# Interface edits to a minibinder against an isochorismatase-like protein

The starting design is a 93-residue minibinder that rests its first and fourth helices against an isochorismatase-like domain-containing protein from Planctomycetota. All structures and binding effects described here are computed predictions, not measurements.

Target sequence: MRLNPYHSALCVIDVQEKLIPTIPSGQHITTECCRLIESAYLFDTPVLVTEQYPKGLGATVAPIAMKLIHQKAIEKLSFSCCGTSNFLDQIPQDVETLIVCGIETHICVAQTVLDVLQLGFRVCIAVDAVGSRREDDHTVALRRLEGSGAVLSTTEAILFELCATAENPSFKKLQRLVAK

Starting design: LEQAIRLAQYKMEKAAKPMPEEDAARLREFNARFVEILRTSDDPEDEAEEFIRRYREENGGSYEEESREPLEAYLAFLEPVVERLRRERAAAQ

Here is the predicted structure of the unmutated complex.
């Protein structure tokens, strides 16, 4: 599968104040999510952001929230993002591929990915931008999701696929983003 | 193939939702024909491309004004899907 930058959307799942500290790789995941968001804006890729029960689990972490432009998080109580029509309704009509990052790999990420695969969407997972409290849960979930038809990639590979060519007007901005 | 058909079905229903029932029924009929072409034609991608092109030219005027934007968005979405299926078929050969 190749990412089509004009038919993709980025999904940032549940990267929240009370959840991230429980994830060993939480700071790295947050950093990679920020890079994905900045790149999405560089290449006009739509961004959707979800929050699980923010009254109890807090809002999207500040580093990510500060990168979002006019974006309201989609609140949910279902583990799958597809359990709220607000998530599905916000996916633009021309999108065929969802780029997925966030937490936890084996719960909200996994259930969302399986649901959107069932709807016929293609899925690309930034494996360095997803995580779980326990490594076994994360590793087994990625294997399960790949076996179900999701494509496993990394943040930098995704950024360069969205850019597509060094001739892109935003290429120098992308280079500065990945050099950090 | 079947993943692309599922997505096309989902996007069709999404496009049909704001339409008057007569237009929604027209779009469902289009989708049924589109799926039949993809599943049964000897040359499914070329025939699907031609079907979309003809439909846009010959049937767009039958739709009410409020249906035209959702209709065009759906038809425009199908074009890259057909092209992706063409590439996948070529890679499998």
């Amino acid at each position: 599968m190749r990412l089509n930058p004009y038919h993709s959307a980025l999904c940032v799942i549940d990267v929240q104040e009370k959840l991230i500290p429980t994830i060993p790789s939480g700071q790295h995941i947050t950093t990679e999510c920020c890079r994905l968001i900045e790149s999405a804006y560089l290449f006009d890729t739509p961004v959707l952001v979800t929050e699980q029960y923010p009254k109890g689990l807090g809002a999207t972490v500040a580093p990510i929230a500060m990168k979002l432009i006019h974006q309201k998080a989609i609140e949910k109580l279902s583990f799958s993002c597809c359990g709220t029509s607000n998530f599905l309704d916000q996916i633009p009509q021309d999108v065929e591929t969802l780029i997925v990052c966030g937490i936890e790999t084996h719960i909200c990420v996994a259930q969302t990915v399986l649901d959107v695969l069932q709807l016929g969407f293609r899925v690309c997972i930034a494996v360095d931008a997803v995580g779980s409290r326990r490594e076994d849960d994360h590793t087994v979930a990625l294997r399960r999701l790949e076996g179900s038809g999701a494509v496993l990639s990394t943040t930098e590979a995704i950024l360069f696929e969205l850019c597509a060519t060094a001739e892109n007007p935003s290429f120098k901005k992308l280079q500065r983003l990945v050099a950090k | 193939l079947e993943q692309a058909i599922r997505l096309a079905q989902y996007k069709m229903e999404k496009a049909a939702k704001p339409m008057p029932e007569e237009d929604a029924a027209r779009l469902r009929e289009f989708n049924a024909r589109f799926v039949e072409i993809l599943r049964t034609s000897d040359d499914p991608e070329d025939e699907a491309e031609e079907f979309i092109r003809r439909y846009r030219e010959e049937n767009g005027g039958s739709y009410e004004e409020e249906s035209r934007e959702p209709l065009e968005a759906y038809l425009a979405f199908l074009e890259p899907v057909v092209e992706r299926l063409r590439r996948e078929r070529a890679a499998a050969q």

On binder helix 1, Leu7 and Tyr10 lie against target Phe121, while Gln3, Arg6, Lys11 and Lys14 hydrogen-bond to the target backbone. On helix 4, Phe77, Pro80 and Arg84 meet a patch formed by target His7, Asp94, Glu96 and Arg122. Each candidate is compared with its parent, the best design so far.

## Leu7Arg + Phe77Ile

With Leu7Arg + Phe77Ile, predicted binding drops sharply. The parent's Leu7 nestles against target Glu96, Gly120 and Phe121, and its Phe77 against Asp94 and Glu96. The candidate has no reliable placement, perhaps owing to a partly buried charge or the missing ring.

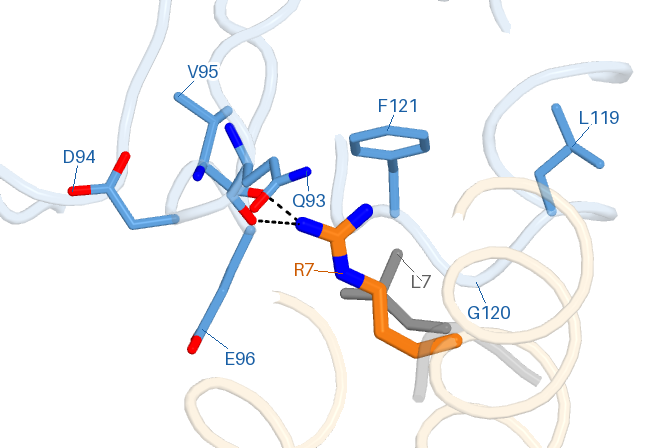
Leu7Arg, old side chain gray and new orange, with target residues including Glu96, Gly120 and Phe121 in blue. Each close-up shows one of several predicted models, with close polar atoms joined by dashes; the text follows the consensus of the predictions, so the two can differ.

## Gln3Ile + Leu7His

The Gln3Ile + Leu7His variant loses much of its predicted affinity. Isoleucine cannot reproduce the hydrogen bond from Gln3 to the backbone of target Phe121, and histidine makes position 7 more polar. Either could explain why no dependable complex emerges.

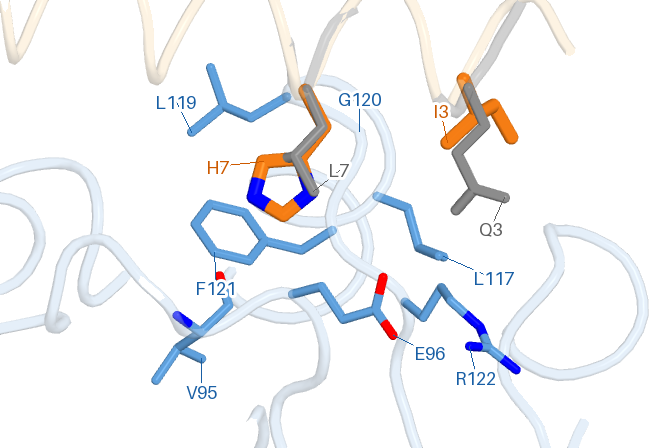
Gln3Ile and Leu7His, overlaid on the parent's pose, near target Glu96, Gly120 and Phe121.

## Arg6Ala + Tyr10Met

Against the parent, Arg6Ala + Tyr10Met is predicted to bind far more weakly. The edits remove the arginine that bonds to the backbone of target Leu117 and Gln118, and the ring covering target Leu119 and Phe121. How the candidate sits is uncertain.

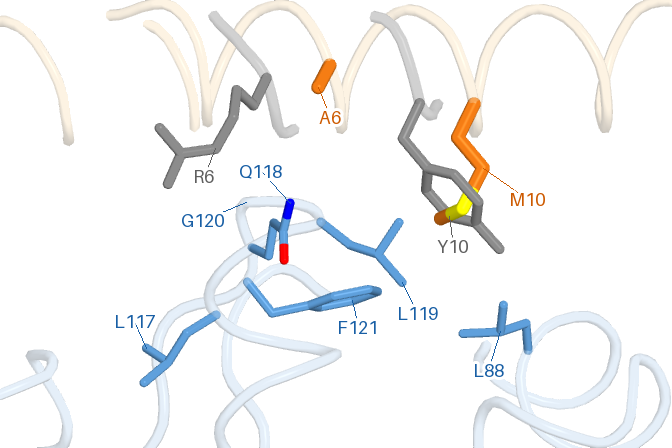
Arg6Ala and Tyr10Met beside target Leu117, Gln118, Leu119 and Phe121.

## Leu7Ala + Lys14Leu

Introducing Leu7Ala + Lys14Leu brings a steep decline in computed binding. No convincing pose results. Alanine probably leaves a gap beside target Phe121, and leucine lacks the amine through which Lys14 bonds to the backbone of target Leu88 and Ile91.

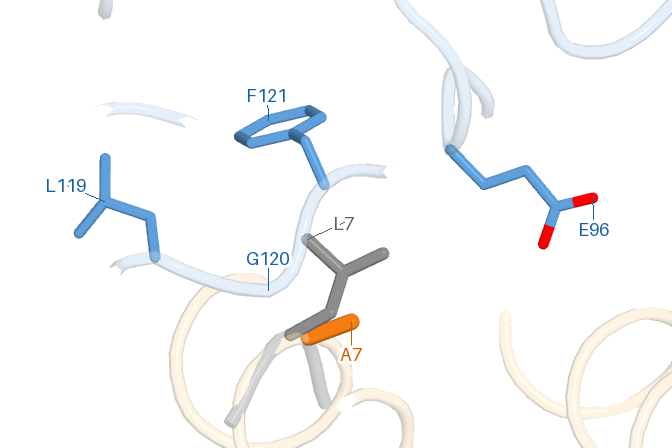
Leu7Ala, overlaid on the parent's pose, near target Glu96 and Phe121.

## Tyr10Trp + Lys14His

Bearing Tyr10Trp + Lys14His, the binder is expected to bind much less strongly. Its position is unresolved, but tryptophan may crowd target Leu119 and Phe121, and histidine may fall short of the backbone that Lys14 reaches.

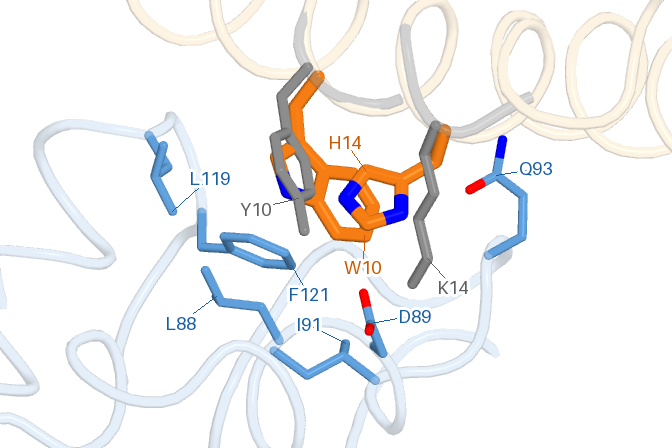
Tyr10Trp and Lys14His, overlaid on the parent's pose, near target Leu88, Ile91 and Phe121.

## Glu64Pro + Tyr74Phe

For Glu64Pro + Tyr74Phe, predicted binding is far down. Binder loop position 64 has no lasting target contact before or after, and position 74 loses a glancing one with target Gln93. Lys11 and Lys14 give up some hydrogen bonds, although new contacts appear, including a salt bridge from Lys14 to target Asp89. The effect is probably indirect.

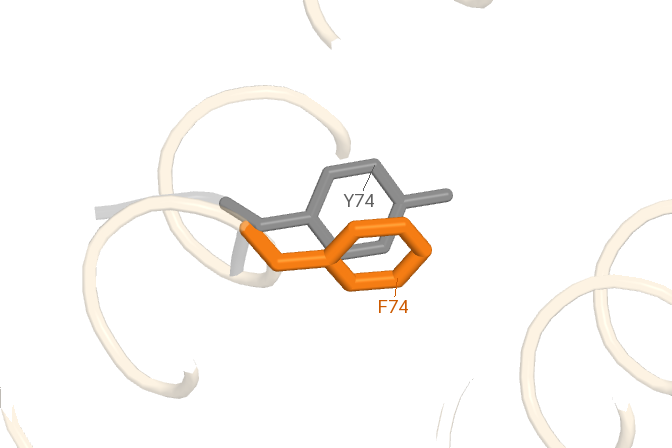
Tyr74Phe, with the parent overlaid on the new pose and no target residue close enough to draw.

## Arg6Leu + Leu7Ala

With Arg6Leu + Leu7Ala, modelled binding falls steeply. The candidate cannot be placed reliably. Leucine cannot supply the hydrogen bonds of Arg6, and alanine offers target Phe121 less surface than Leu7 does.

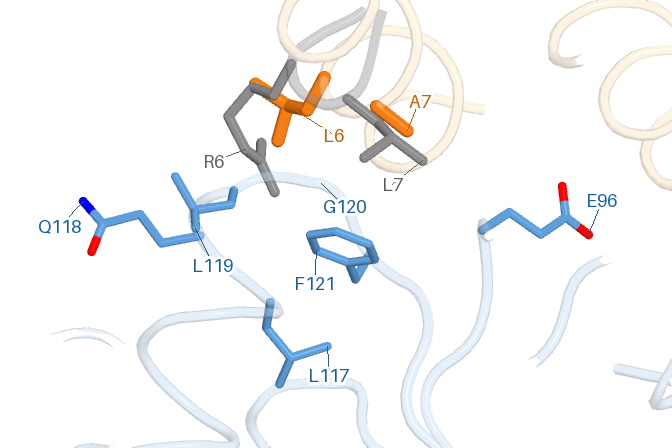
Arg6Leu and Leu7Ala beside target Leu117, Gln118 and Phe121.

## Tyr74Phe + Pro80Val

The Tyr74Phe + Pro80Val variant gains greatly in predicted affinity. Val80 keeps proline's contact with target His7 and also reaches Glu96, while binder Arg84 gains a hydrogen bond to the backbone of target Gly120. Phe74, like the tyrosine, only grazes target Gln93. Replacing proline may steady helix 4, though neither edit is tested alone. Both carry forward into the new parent.

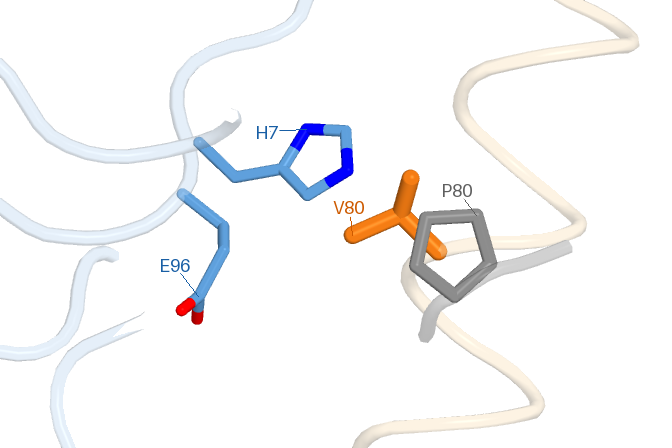
Pro80Val beside target His7 and Glu96.

## Arg6Leu + Leu7Thr

Against the new parent, Arg6Leu + Leu7Thr is predicted to bind far more weakly. No trustworthy complex emerges. The arginine's hydrogen-bond donors are gone, and the smaller, polar threonine probably fits poorly against target Phe121.

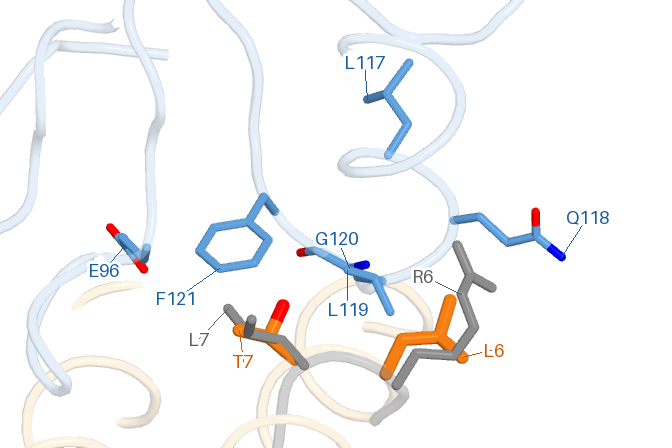
Arg6Leu and Leu7Thr beside target Leu117, Gln118 and Phe121.

## Tyr10Leu + Phe77Asp

Introducing Tyr10Leu + Phe77Asp produces a large decline in predicted binding. Both edits remove interface rings, and the pose becomes uncertain. The parent's Phe77 lies along target Asp94, Val95 and Glu96, where aspartate would likely be repelled.

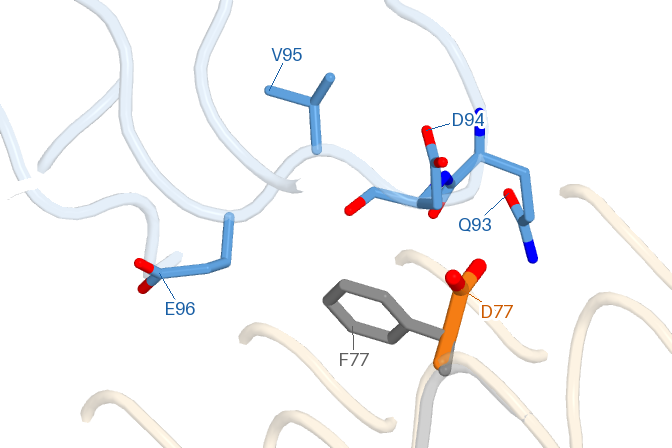
Phe77Asp, overlaid on the parent's pose, near target Asp94, Val95 and Glu96.

## Gln3Leu + Val80Lys

Bearing Gln3Leu + Val80Lys, the binder is modelled to bind much less strongly. Leucine forfeits the bond from Gln3 to the target backbone, and lysine replaces a compact contact with target His7 and Glu96. Pairing with that glutamate is conceivable, but no reliable pose supports it.

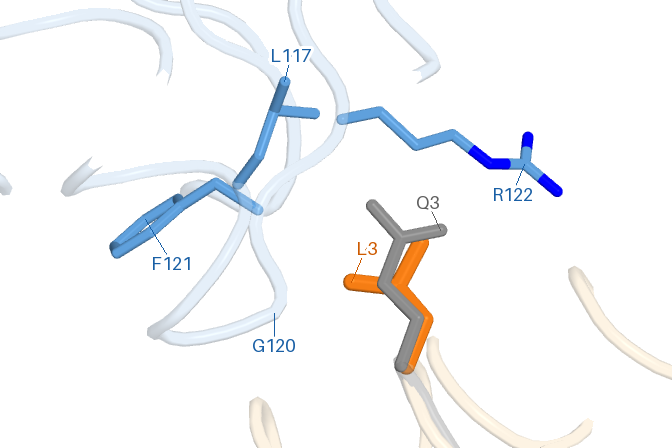
Gln3Leu, overlaid on the parent's pose, near target Gly120 and Phe121.

## Tyr10Phe + Arg87Trp

For Tyr10Phe + Arg87Trp, predicted binding is down. Phe10 retains contact with target Leu119 and Phe121 and adds Leu88. Trp87, however, loses the arginine's hydrogen bond to the backbone of target Arg2, and Val80 parts from target Glu96. These losses may outweigh the gains.

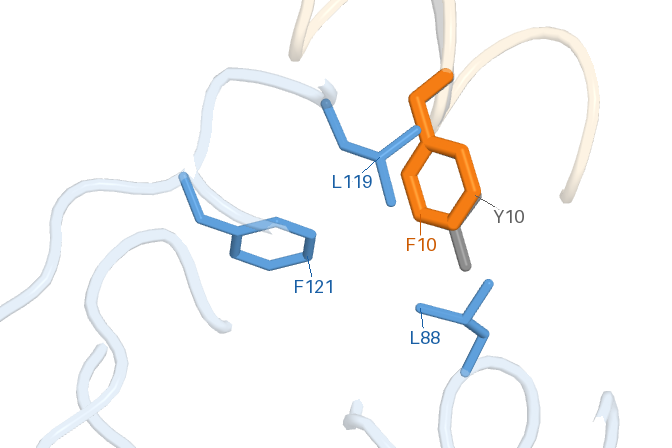
Tyr10Phe beside target Leu88, Leu119 and Phe121.

## Lys11Gly + Val80Gln

With Lys11Gly + Val80Gln, computed binding drops sharply. The parent's Lys11 bonds to the backbone of target Pro92, Gln93 and Val95. Glycine removes that side chain and may loosen helix 1. With the pose unresolved, the part played by Gln80 is unclear.

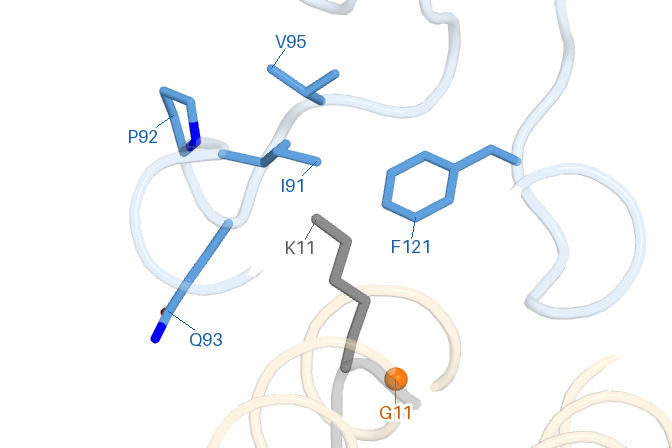
Lys11Gly beside target Pro92, Gln93 and Val95.

## Gln3Arg + Phe77Tyr

The Gln3Arg + Phe77Tyr variant suffers a large loss of predicted affinity. Arg3 bonds to the backbone of target Gly120 instead of Phe121 and brings its positive charge near target Arg122. Tyr77 keeps contact with target Asp94 but loses Val95 and Glu96. Repulsion and reduced packing may both contribute.

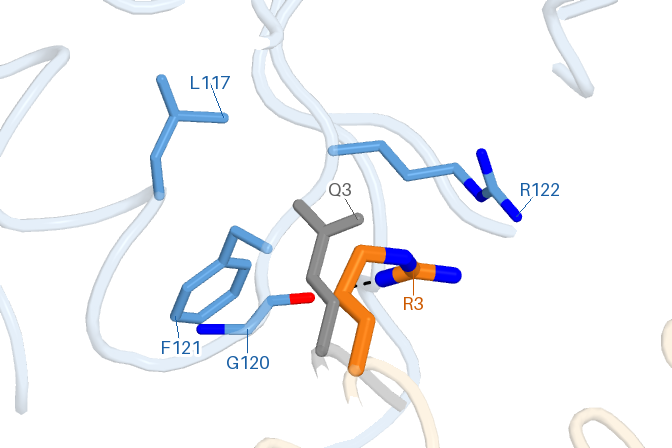
Gln3Arg beside target Gly120, Phe121 and Arg122.

## Leu7Ile + Glu88Asp

Relative to the parent, Leu7Ile + Glu88Asp is expected to bind far more weakly. Ile7 keeps leucine's packing partners but loses its backbone hydrogen bond with target Leu119, and Arg6 loses its bond to target Leu117. Asp88 gains a salt bridge with target Arg122. Isoleucine's branching may shift helix 1, but these modest changes do not fully explain the drop.

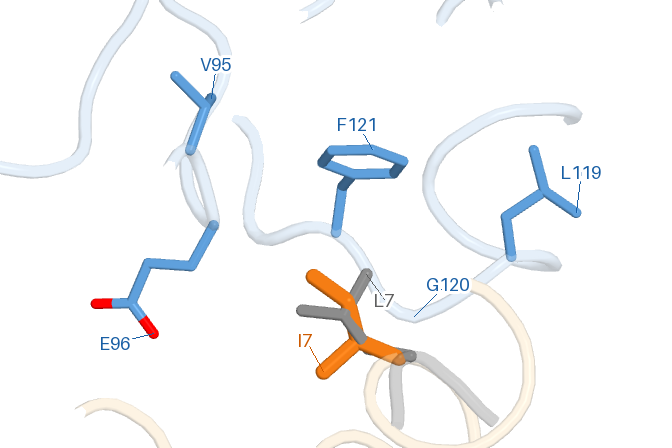
Leu7Ile beside target Glu96, Leu119 and Phe121.

## Tyr10Phe + Val80Tyr

Introducing Tyr10Phe + Val80Tyr improves predicted binding. Phe10 again reaches target Leu88, while Tyr80 rests on target His7 and Glu96 and hydrogen-bonds to the latter. Binder Lys14 gains a bond to the backbone of target Asp89, and Arg84 loses its bond to target Gly120. Since Tyr10Phe also appears in a weaker candidate, its partner edit evidently matters. Both edits carry forward.

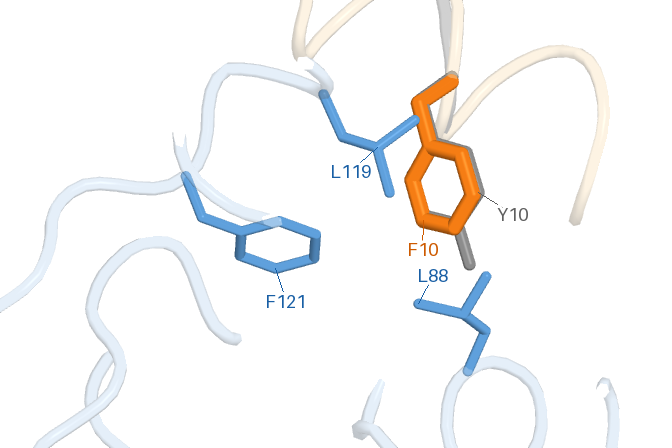
Tyr10Phe with target Leu88, Leu119 and Phe121.

## Arg6Met + Lys11Val

Bearing Arg6Met + Lys11Val, the binder is predicted to bind much less strongly. Neither new side chain can donate hydrogen bonds to the target backbone, which plausibly explains the lack of a credible pose.

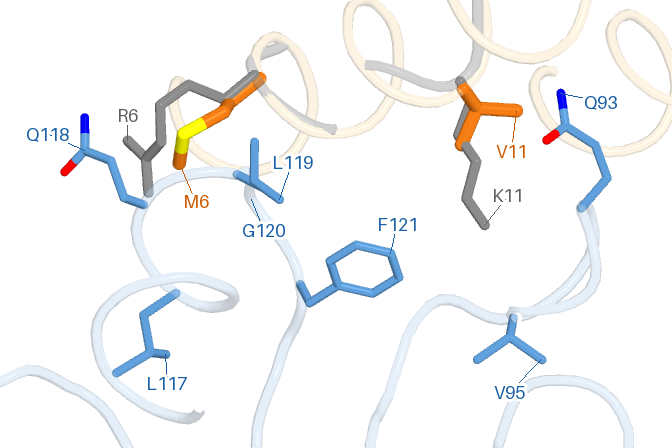
Arg6Met and Lys11Val, overlaid on the parent's pose, near target Gln93, Val95, Leu117 and Gln118.

## Tyr10Phe + Tyr74Phe + Pro80Tyr

The best design carries these three net edits and is predicted to bind far better than the start, through a confidently modelled interface.

Final design: LEQAIRLAQFKMEKAAKPMPEEDAARLREFNARFVEILRTSDDPEDEAEEFIRRYREENGGSYEEESREPLEAFLAFLEYVVERLRRERAAAQ

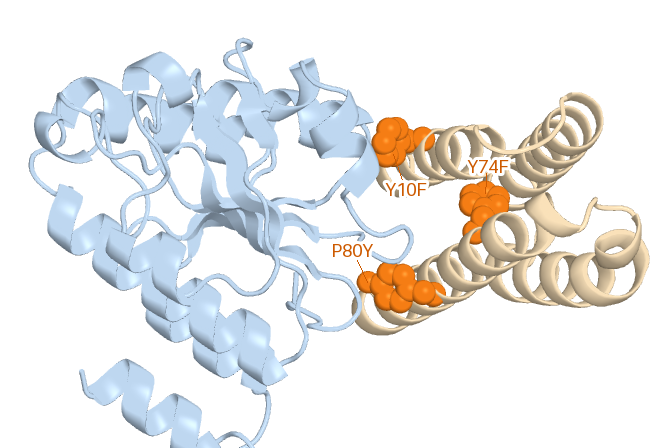
The final complex, target pale blue and binder pale orange, with side chains that differ from the start as orange spheres.

## What the predictions favor

Because every candidate pairs two edits, preferences at single positions are inferences. On binder helix 1, the predictions favor leucine at 7 and phenylalanine or tyrosine at 10, covering the nonpolar surface around target Phe121. Around them belong long hydrogen-bond donors that reach the target backbone: Gln3, Arg6, Lys11 and Lys14.

On helix 4, they favor Phe77 along the target's Asp94 to Glu96 loop, and valine or tyrosine over proline at 80, facing target His7 and Glu96. Binder Arg84 and Glu88 supply opposite charges for target Glu96 and Arg122, as Lys17 on helix 1 does for target Asp89.

The predictions disfavor stripping the helix 1 donors, or replacing Leu7 or Phe77, even with close relatives. They also argue against a positive charge at binder position 3, near target Arg122, and a negative one at 77, beside the target's acidic loop.